# Designing a minibinder for SLD5: a greasy groove edged with charge

The target is SLD5, a subunit of the GINS complex that helps drive DNA replication, here from the insect family Delphacidae. Its site poses a mixed chemical problem. Helices offer oily residues such as Leu87, Val91, Phe120, Leu131, Leu132 and Val135, but charged Arg88, Glu95, Lys119, Glu123 and Lys138 lie among them. Nearby loops add Tyr142, Phe146 and exposed backbone. A binder must cover the grease without stranding the charges.

Structures and outcomes alike are computed from modelled interfaces; nothing here is measured in an experiment.

Target sequence: MLWEEDGAGADDDVLSPDELVGLLTEGWMNERLSPELMNHLGEYADCMMEQVSQMEENLQQLEKSDIRRGIHRFELQRMQFLLNNYLRTRVDKIEMNAVKVLEEDDAIGGCLLSDGERKFANEYVKHCNKLLSSVTSKIPAYAGEFKLQDAMLEPDLDTPVFIKVKKESTVLIPDYGEGREEEVVLEEDTQHILPYQCVFHLLKNGDIQLI

Starting design, a 94-residue minibinder: RRRDDDDDQIELFMLMLEALLEEFDENRDSFFDDDDDDDDFFFGDDDDGFFYFRVYLPVARLFANHFTKRNGLDGDRLGEIMSRFEAELFRRAR

Predicted structure:
């Protein structure tokens, strides 16, 4: 059984593979649907990478005719798909505004970027600047006019998002044109369309999820 | 006159894209080296070529945005040129 070692611990803090997949699936949906970069789930992504690596090694030890080989390969492909898509979505957002994302991560003490993502973001900026310098040096008419910051794509925090309420919560909604805020109660298991800016704190607390 | 200025700017944009492709070819072997520290980028180590390839796309888009914004060039024309550049870059990355 490729997963035998995951269930060895009976500790409440140990995630089963199904729980890990569930957490990363929700994380991927929130990331995919959010207009800005979410706080990282690097610990869970690292755990998934270790699981995938172990499954790959275990599959190499199975006989070619073993029926379990096909079943476990499908399970492996599902986990690889989830992990790759979650990380790809995050990398795409980092590439859109790497300079500002690095600055924001510094301001909040490393909650935004995992260690690997921060290393990637720094190398990305370094290579982009090197490439810009190399190309502009070959074309004297434009030397020194390009700045990587000009490729920035600022997120639109007023973007409406679809949410599902996990925990009864309260939000403040600006009253259009009157400058007053209206308090609205969001009941558990209900769905709403609200500007991201009104709900991002609930999303980060885990009280809602994007759908 | 305005058309002549636009054609000159489009030629310069295309020249910058050609310089990107030349830079890619000149550094191709070093970008795909398995010993590179950048293998952490994809968390699976199979996609070193994708990392370096993806650096070239944003830089090319920065160039396109510059010519559209500063010179008022037709975004549809630049989009067609960018599509050809992307296709050629994918072909060379393969």
């Amino acid at each position: 059984m490729l997963w035998e070692e995951d269930g060895a611990g009976a500790d409440d803090d140990v995630l089963s593979p199904d729980e890990l997949v569930g957490l990363l699936t929700e994380g991927w949906m929130n990331e995919r649907l959010s207009p800005e970069l979410m706080n990282h789930l690097g610990e869970y992504a690292d755990c998934m990478m270790e699981q995938v690596s172990q499954m790959e090694e275990n599959l190499q030890q199975l006989e070619k005719s073993d029926i379990r080989r096909g079943i476990h390969r499908f399970e492996l492909q599902r986990m690889q798909f989830l992990l790759n898509n979650y990380l790809r979505t995050r990398v795409d957002k980092i590439e859109m505004n790497a300079v500002k994302v690095l600055e924001e991560d510094d301001a909040i003490g490393g909650c935004l970027l995992s260690d690997g993502e921060r290393k990637f973001a720094n190398e990305y900026v370094k290579h982009c600047n090197k490439l810009l310098s190399s190309v502009t040096s070959k074309i004297p008419a434009y030397a020194g006019e390009f700045k990587l910051q000009d490729a920035m794509l600022e997120p639109d925090l007023d973007t409406p998002v679809f949410i599902k309420v996990k925990k009864e919560s309260t939000v403040l909604i600006p009253d259009y044109g009157e400058g007053r805020e209206e308090e609205v109660v969001l009941e558990e298991d209900t769905q709403h369309i609200l500007p991201y800016q009104c709900v991002f704190h609930l999303l980060k607390n885990g009280d809602i999820q994007l759908i | 006159r305005r058309r002549d200025d636009d054609d000159d700017q489009i030629e310069l944009f295309m020249l910058m894209l050609e310089a990107l492709l030349e830079e890619f070819d000149e550094n191709r072997d070093s970008f795909f080296d398995d010993d590179d520290d950048d293998d952490d980028f994809f968390f699976g180590d199979d996609d070193d070529g994708f990392f370096y390839f993806r650096v070239y796309l944003p830089v090319a888009r920065l160039f396109a945005n510059h010519f559209t914004k500063r010179n008022g060039l037709d975004g549809d024309r630049l989009g067609e040129i960018m599509s050809r550049f992307e296709a050629e870059l994918f072909r060379r990355a393969r």

## Leucine at 9, methionine at 41, glutamate at 52

Problem: What happens when the starting design, our first working design, takes glutamine 9 to leucine in helix 1, phenylalanine 41 to methionine in the loop and tyrosine 52 to glutamate in helix 2?

Solution: Computed binding hardly moves, so the working design stays. Phe41 lies against the target's Val91 and Phe120, and Met41 loses both. Position 9 touches nothing steadily before or after, while Glu52 only grazes the target's His127. The contacts don't explain why the lost aromatic costs so little.

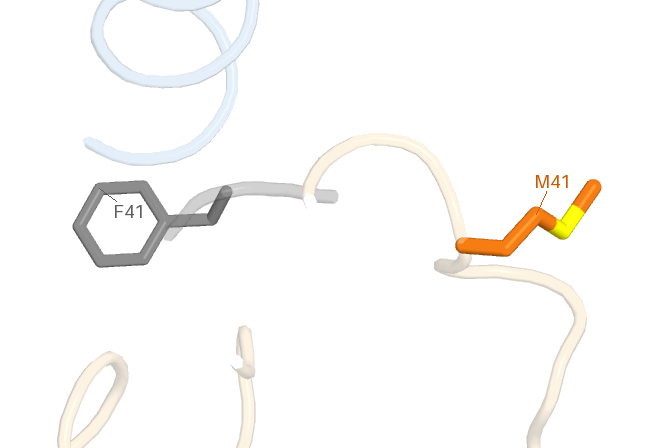
Phenylalanine 41 to methionine, with the old binder laid onto the new pose: old side chain gray, new one orange, and no target residue (blue) close enough to be drawn. Throughout, dashed lines are the polar contacts of just the one model drawn; the discussion ignores those that don't recur across predictions.

## Valine at 12, tyrosine at 23, arginine at 41

Problem: Can the working design accept leucine 12 to valine and glutamate 23 to tyrosine in helix 1, with phenylalanine 41 to arginine in the loop?

Solution: This mutant ranks worse and is set aside. The model settles on no reliable placement, so its new contacts can't be read. In the working design, Leu12 meets the target's Tyr142, Phe41 covers Val91 and Phe120, and Glu23 pairs with Lys138 and hydrogen-bonds to Ser134. Uncharged Tyr23 cannot keep that salt bridge, a likely part of the loss.

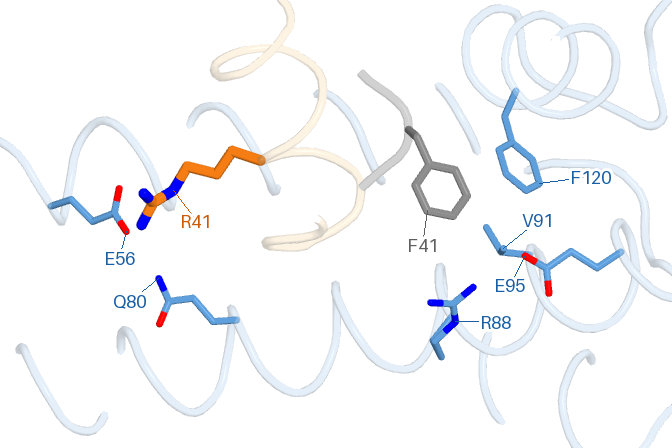
Phenylalanine 41 to arginine, with the mutant laid onto the earlier pose, near the target's Arg88, Val91, Glu95 and Phe120.

## Alanine at 15, leucine at 43

Problem: Do smaller side chains serve as well, with leucine 15 to alanine in helix 1 and phenylalanine 43 to leucine in the loop?

Solution: The calculation sees no real difference, and the working design is kept. Ala15 only brushes the target's Ile139, which Leu15 covers more fully. Phe43 rests on Met49 and Leu87, whereas Leu43 lightly meets Val91 and Phe120. The binder's Arg54 also gains contact with Tyr124, including a hydrogen bond from its own backbone, which may offset the trimming.

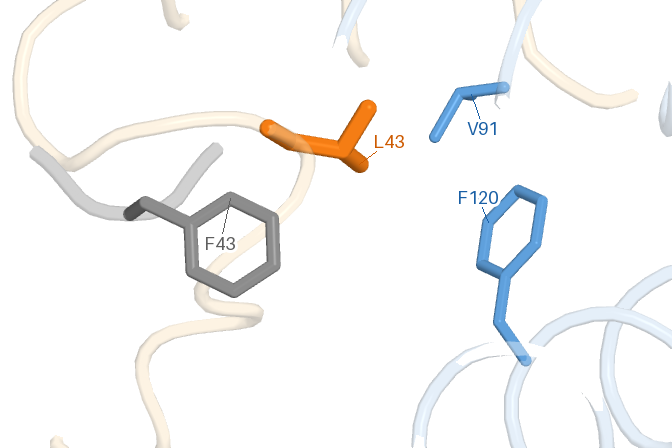
Phenylalanine 43 to leucine, with the old binder laid onto the new pose, near the target's Val91 and Phe120.

## Phenylalanine at 39, serine at 43, lysine at 58

Problem: What follows from aspartate 39 to phenylalanine and phenylalanine 43 to serine in the loop, plus proline 58 to lysine in helix 2?

Solution: The mutant is more likely to bind, by the model, and all three edits carry forward. Pro58 touches only the target's Tyr124. Lys58 keeps that contact, adds Cys128 and Leu148, and its side chain hydrogen-bonds to the backbone of Glu95, Met96 and Ala151. Phe39 reaches Lys119, while Ser43 gives up Met49 and Leu87. The new polar bonds plausibly help, though no edit is tested alone.

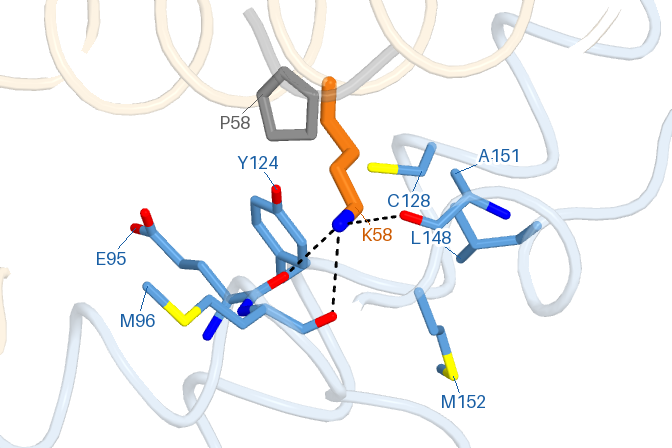
Proline 58 to lysine, near the target's Glu95, Met96, Tyr124, Cys128, Leu148 and Ala151.

## Tyrosine at 20, serine at 38, asparagine at 62

Problem: Can the new working design take leucine 20 to tyrosine in helix 1, aspartate 38 to serine in the loop and leucine 62 to asparagine in helix 2?

Solution: Computed binding goes down by a large margin, and the mutant is dropped. Its pose is too uncertain to read. Before the edits, Leu20 covers the target's Leu131 and Val135, and Leu62 covers Leu132, Phe146, Leu148 and Ala151; Asp38 has no steady contact. Placing polar groups against those oily surfaces is a likely cause, but the edits aren't separated.

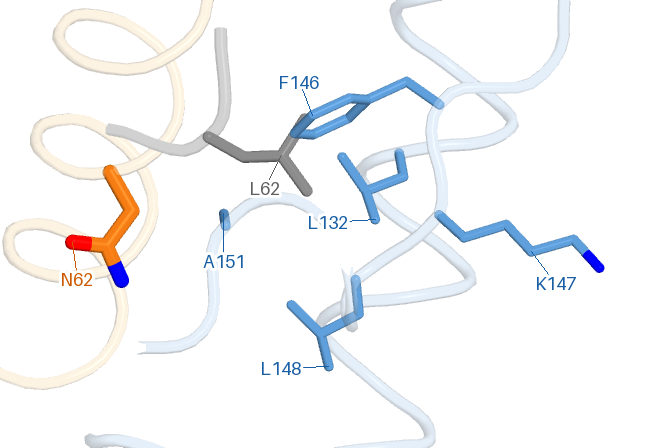
Leucine 62 to asparagine, near the target's Leu132, Phe146, Leu148 and Ala151.

## Histidine at 12 and at 51

Problem: Is histidine a workable substitute, with leucine 12 to histidine in helix 1 and phenylalanine 51 to histidine in helix 2?

Solution: The mutant ranks level with the working design, which remains in place. His12 exchanges the target's Ile139 for contact and a hydrogen bond with Tyr142. His51 keeps Phe120 but loses Glu123, Tyr124 and His127. The new polar contact may balance the lost aromatic cover.

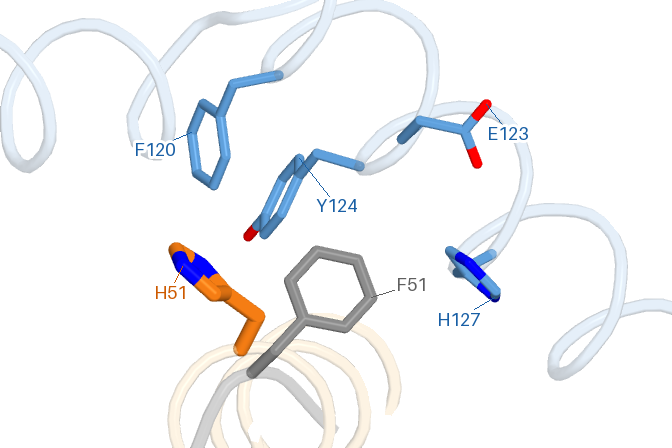
Phenylalanine 51 to histidine, near the target's Phe120, Glu123, Tyr124 and His127.

## Glutamate at 54 and 58, tyrosine at 62

Problem: How does helix 2 fare with arginine 54 to glutamate, lysine 58 to glutamate and leucine 62 to tyrosine?

Solution: It is expected to be a weaker binder, and the working design stands. Arg54 forms salt bridges with the target's Asp92 and Glu95; Glu54 instead faces Glu95 with like charge. Glu58 keeps Tyr124 but none of the lysine's backbone bonds. Tyr62 retains the oily contacts and even adds a bond to the backbone of Lys147, so the charge reversals look the likelier fault.

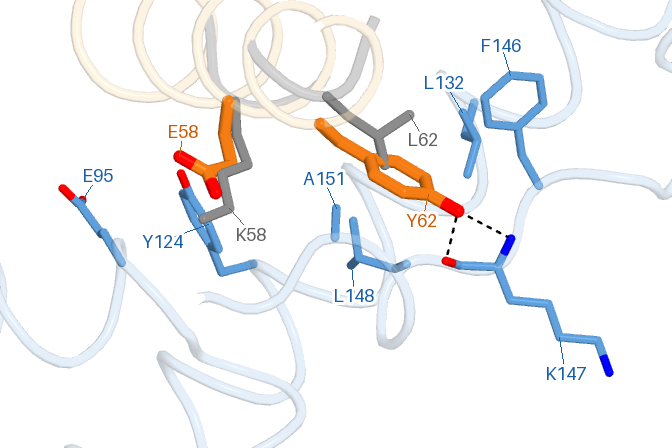
Leucine 62 to tyrosine and lysine 58 to glutamate, near the target's Glu95, Tyr124, Leu132, Phe146, Lys147 and Leu148.

## Phenylalanine at 20 and 52, lysine at 70

Problem: What do leucine 20 to phenylalanine in helix 1, tyrosine 52 to phenylalanine in helix 2 and arginine 70 to lysine in the loop do together?

Solution: The calculation disfavors them, and none is kept. Phe20 still covers the target's Leu131 and Val135. Phe52 stays on His127 but loses tyrosine's hydrogen bond, having no hydroxyl, and Lys70 barely reaches Glu145, which Arg70 holds in a salt bridge. Those lost polar contacts may explain the drop.

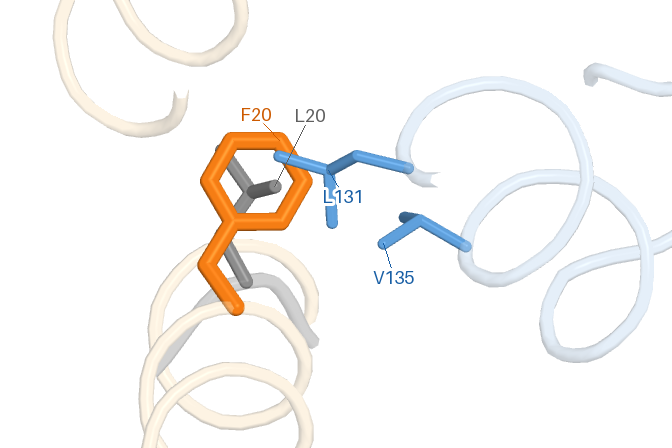
Leucine 20 to phenylalanine, near the target's Leu131 and Val135.

## Isoleucine at 39, asparagine at 42

Problem: Does the loop need both aromatics, or will phenylalanine 39 to isoleucine and phenylalanine 42 to asparagine do?

Solution: Predicted binding is about unchanged, and the working design is retained. Phe39 touches the target's Lys119, and Phe42 touches Arg88 and Val91; their replacements hold no steady contact. The contact list alone would suggest a loss, so it doesn't explain this result.

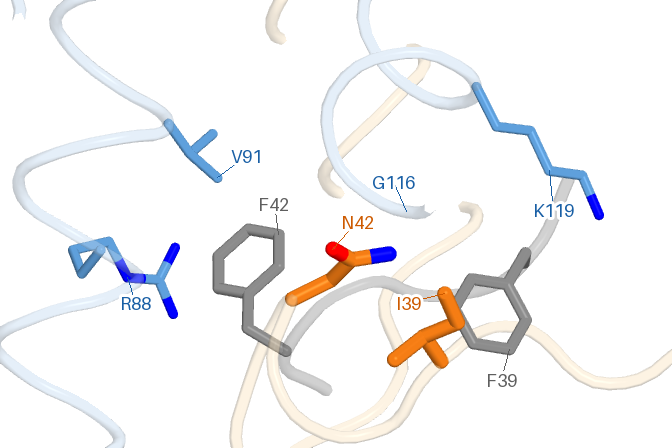
Phenylalanine 42 to asparagine and phenylalanine 39 to isoleucine, near the target's Arg88, Val91, Gly116 and Lys119.

## Tryptophan at 23 and 52, glutamine at 58

Problem: Can larger aromatics help, with glutamate 23 to tryptophan in helix 1, and tyrosine 52 to tryptophan and lysine 58 to glutamine in helix 2?

Solution: The mutant ranks worse and goes no further. Trp23 touches the target's Ser134 but loses the salt bridge with Lys138. Trp52 keeps His127 without the hydrogen bond, and Gln58 keeps only Tyr124. Added bulk probably doesn't repay the lost polar contacts.

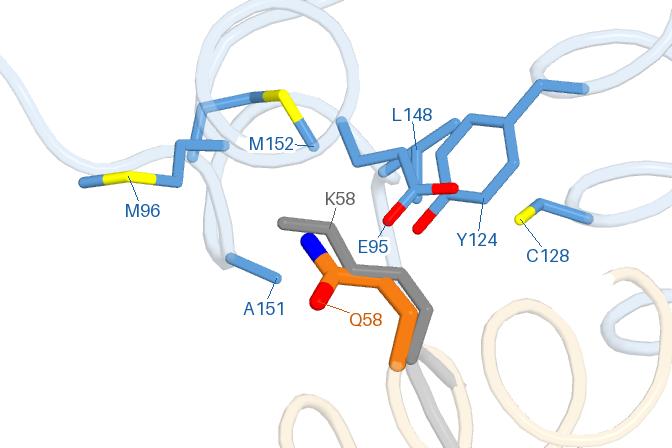
Lysine 58 to glutamine, near the target's Glu95, Met96, Tyr124, Cys128, Leu148 and Ala151.

## Histidine at 54, valine at 58

Problem: Can helix 2 manage with less charge, through arginine 54 to histidine and lysine 58 to valine?

Solution: By the model, this mutant is less likely to bind, and the working design holds. His54 still touches the target's Glu95 but loses the salt bridges to Asp92 and Glu95. Val58 keeps Tyr124 and Cys128, yet has no polar group to bond with the backbone. That shortfall fits the result, with the two edits' shares unknown.

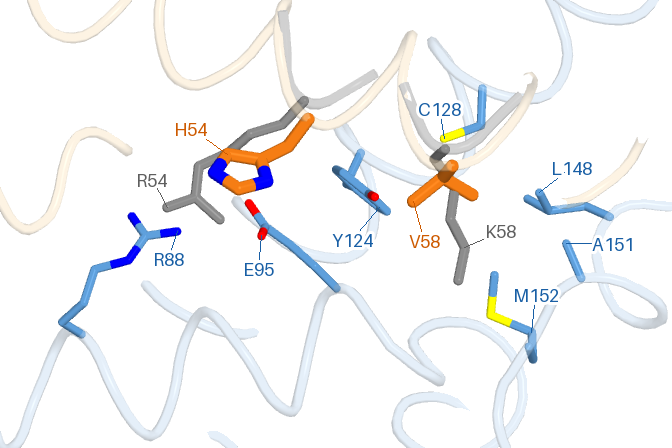
Lysine 58 to valine and arginine 54 to histidine, near the target's Arg88, Glu95, Tyr124, Cys128, Leu148 and Ala151.

## Leucine at 41, arginine at 65

Problem: What comes of phenylalanine 41 to leucine in the loop and asparagine 65 to arginine in helix 2?

Solution: This pair is favored by the calculation and becomes the working design. Leu41 gives up the target's Leu87 and Val91, keeps Gly116 and Glu117, and gains Phe120. Arg65, where Asn65 has no steady contact, hydrogen-bonds to the backbone of Asp150. Its longer polar reach may help, but the edits are not tested apart.

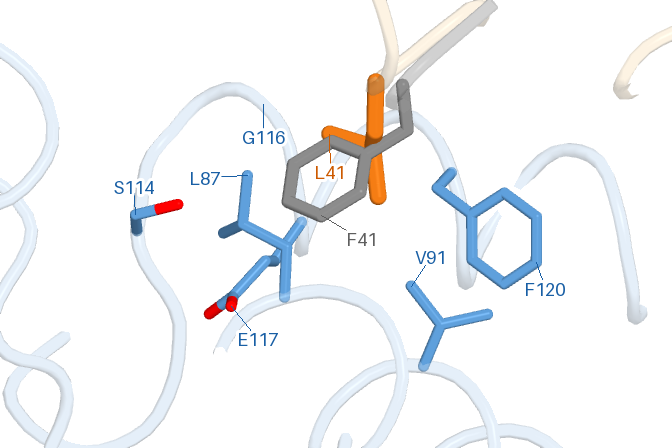
Phenylalanine 41 to leucine, near the target's Leu87, Val91, Gly116, Glu117 and Phe120.

## Glycine at 1, valine at 62, glutamine at 66

Problem: How does the working design respond to arginine 1 to glycine at its loose start, with leucine 62 to valine and histidine 66 to glutamine in helix 2?

Solution: It ranks better, and all three edits are carried forward. Val62 stays on the target's Leu132, Phe146 and Ala151, exchanging Asp150 for Leu148. Gln66 keeps Phe146 and adds a hydrogen bond to Asp150, a plausible source of gain. Position 1 has no steady contact either way.

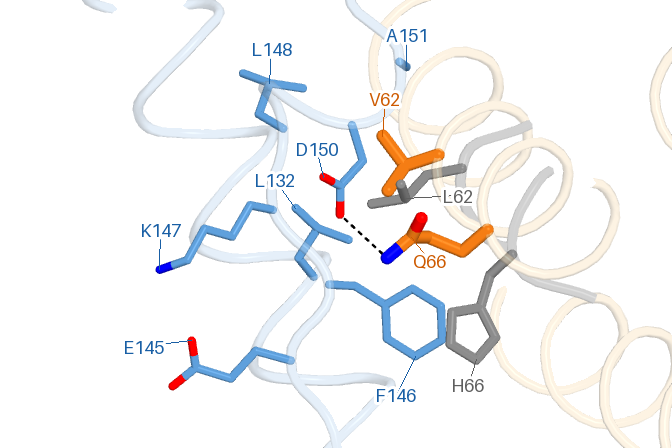
Leucine 62 to valine and histidine 66 to glutamine, near the target's Leu132, Phe146, Leu148, Asp150 and Ala151.

## Tryptophan at 12, glutamate at 37, methionine at 51

Problem: Does more bulk in helix 1 pay, when leucine 12 to tryptophan comes with aspartate 37 to glutamate in the loop and phenylalanine 51 to methionine in helix 2?

Solution: Computed binding goes down, and the working design is unchanged. Trp12 gains the target's Ile139, Ala141 and Tyr142, where Leu12 barely reaches Ile139. Met51 keeps Phe120 but drops Tyr124 and His127, and position 37 is idle throughout. Losing the aromatic ring at 51 may outweigh the gain at 12.

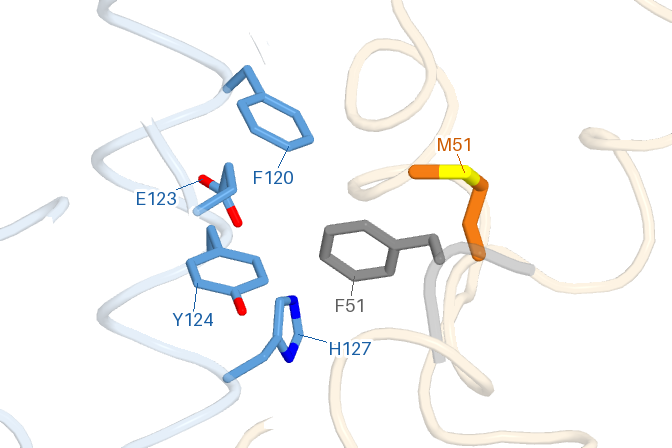
Phenylalanine 51 to methionine, near the target's Phe120, Glu123, Tyr124 and His127.

## Methionine at 51 and 58, isoleucine at 52

Problem: Can plain oily side chains line helix 2, with phenylalanine 51 to methionine, tyrosine 52 to isoleucine and lysine 58 to methionine?

Solution: The model expects a weaker binder, and the edits are discarded. Met51 again keeps only the target's Phe120, and Ile52 loses His127. Met58 holds Tyr124, Cys128 and Leu148 and adds Met152, but cannot replace lysine's bonds to the backbone of Glu95 and Met96. Oily contact alone seems insufficient here.

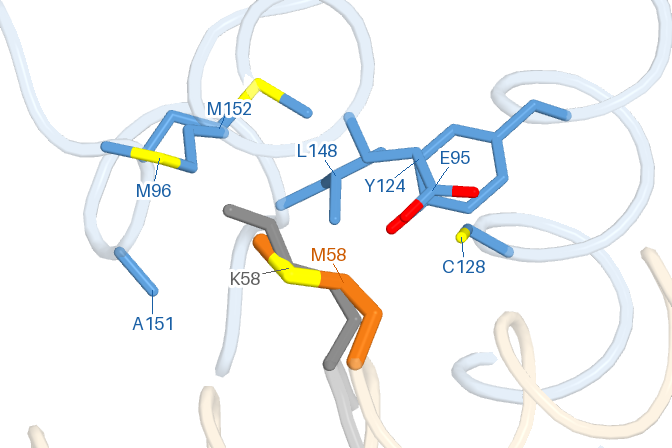
Lysine 58 to methionine, near the target's Glu95, Met96, Tyr124, Cys128, Leu148 and Met152.

## Threonine at 16, glutamate at 42

Problem: Are polar side chains tolerated when methionine 16 becomes threonine in helix 1 (methionine 16 to threonine) and the loop takes phenylalanine 42 to glutamate?

Solution: The mutant is disfavored by the calculation, leaving the working design in place. Thr16 keeps the target's Ile139 and hydrogen-bonds to Tyr142, but loses Phe146. Glu42 forms a salt bridge with Arg88 while giving up Asn84, Leu87 and Val91. The new polar contacts probably don't make up for the lost oily cover.

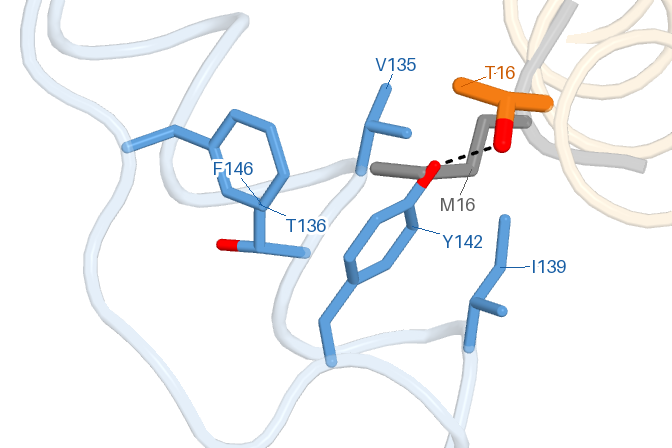
Methionine 16 to threonine, near the target's Val135, Ile139, Tyr142 and Phe146.

## Isoleucine at 15, leucine at 39, asparagine at 63

Problem: What is the effect of leucine 15 to isoleucine in helix 1, phenylalanine 39 to leucine in the loop and phenylalanine 63 to asparagine in helix 2?

Solution: The mutant ranks far worse, and the working design survives. Asn63 holds only the target's Phe146, where Phe63 also covers Leu132, Val135 and Thr136. Leu39 keeps Glu123 but loses Lys119 and Phe120; position 15 has no steady contact either way. A small polar group in an oily pocket is the likeliest cause, though not an isolated one.

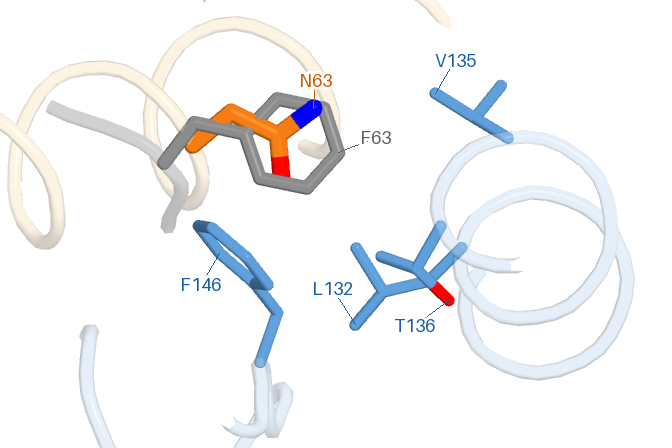
Phenylalanine 63 to asparagine, near the target's Leu132, Val135, Thr136 and Phe146.

## Threonine at 38, glutamate at 41

Problem: Can the loop turn more polar at one position and charged at another, with aspartate 38 to threonine and leucine 41 to glutamate?

Solution: Predicted binding stays roughly level, so neither edit is adopted. Asp38 hydrogen-bonds to the target's Lys119 through its own backbone, and Thr38 also bonds to Lys119. Glu41 leaves Gly116, Glu117 and Phe120 for Met49, near the like charge of Asp46. Phe42 shifts toward Gly116 and Glu117, which may soften the cost.

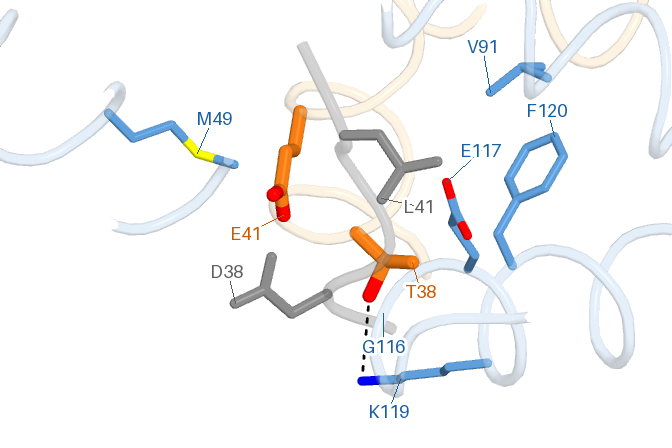
Leucine 41 to glutamate and aspartate 38 to threonine, near the target's Met49, Val91, Gly116, Glu117, Lys119 and Phe120.

## The final design

The best design overall is the mutant with Gly1, Val62 and Gln66, built on the earlier gains. It ranks far better than the starting design, by the model.

Final design: GRRDDDDDQIELFMLMLEALLEEFDENRDSFFDDDDDDFDLFSGDDDDGFFYFRVYLKVARVFARQFTKRNGLDGDRLGEIMSRFEAELFRRAR

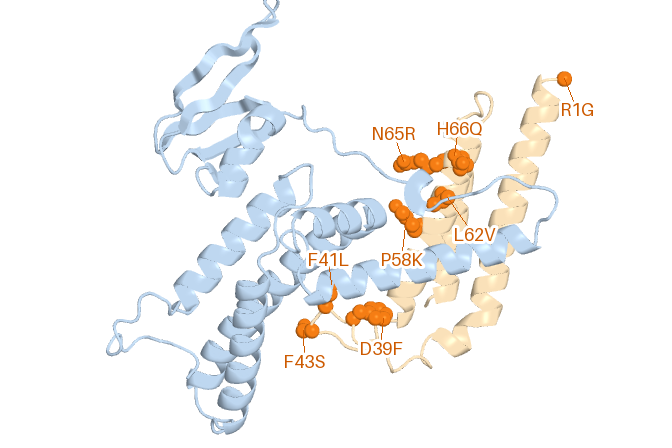
The whole final complex, with the target pale blue, the binder pale orange and the side chains that differ from the start shown as orange spheres.

## What this target wants from a binder

The predictions favor an oily core with polar contacts at its edge. Binder positions 20, 62 and 63 face the target's Leu131, Leu132, Val135 and Phe146. They appear to want oily side chains: asparagine at 62 or 63, and tyrosine at 20, occur in the mutants that fall furthest, always with other edits. Size matters less clearly, since valine at 62 arrives with a gain.

Position 58 favors lysine, which combines oily contact with bonds to the target's backbone; glutamate, glutamine, valine and methionine all appear in worse mutants. Arginine at 54 suits the acidic Glu95, and glutamate at 23 suits Lys138. Arginine at 65 and glutamine at 66 come with gains, beside Asp150 and its neighbors.

An aromatic at 51 looks useful: histidine ranks level, while methionine appears in two weaker mutants. Tyrosine at 52 looks sound, though glutamate costs little in the starting design. The loop is more forgiving: position 41 takes methionine or glutamate without clear change, and 39 and 42 can lose their aromatics together at little cost. The patterns to avoid are polar groups in the oily core, reversed charge beside Glu95, and bulk bought by giving up polar contacts. Because most edits are tested together, these remain leanings rather than rules.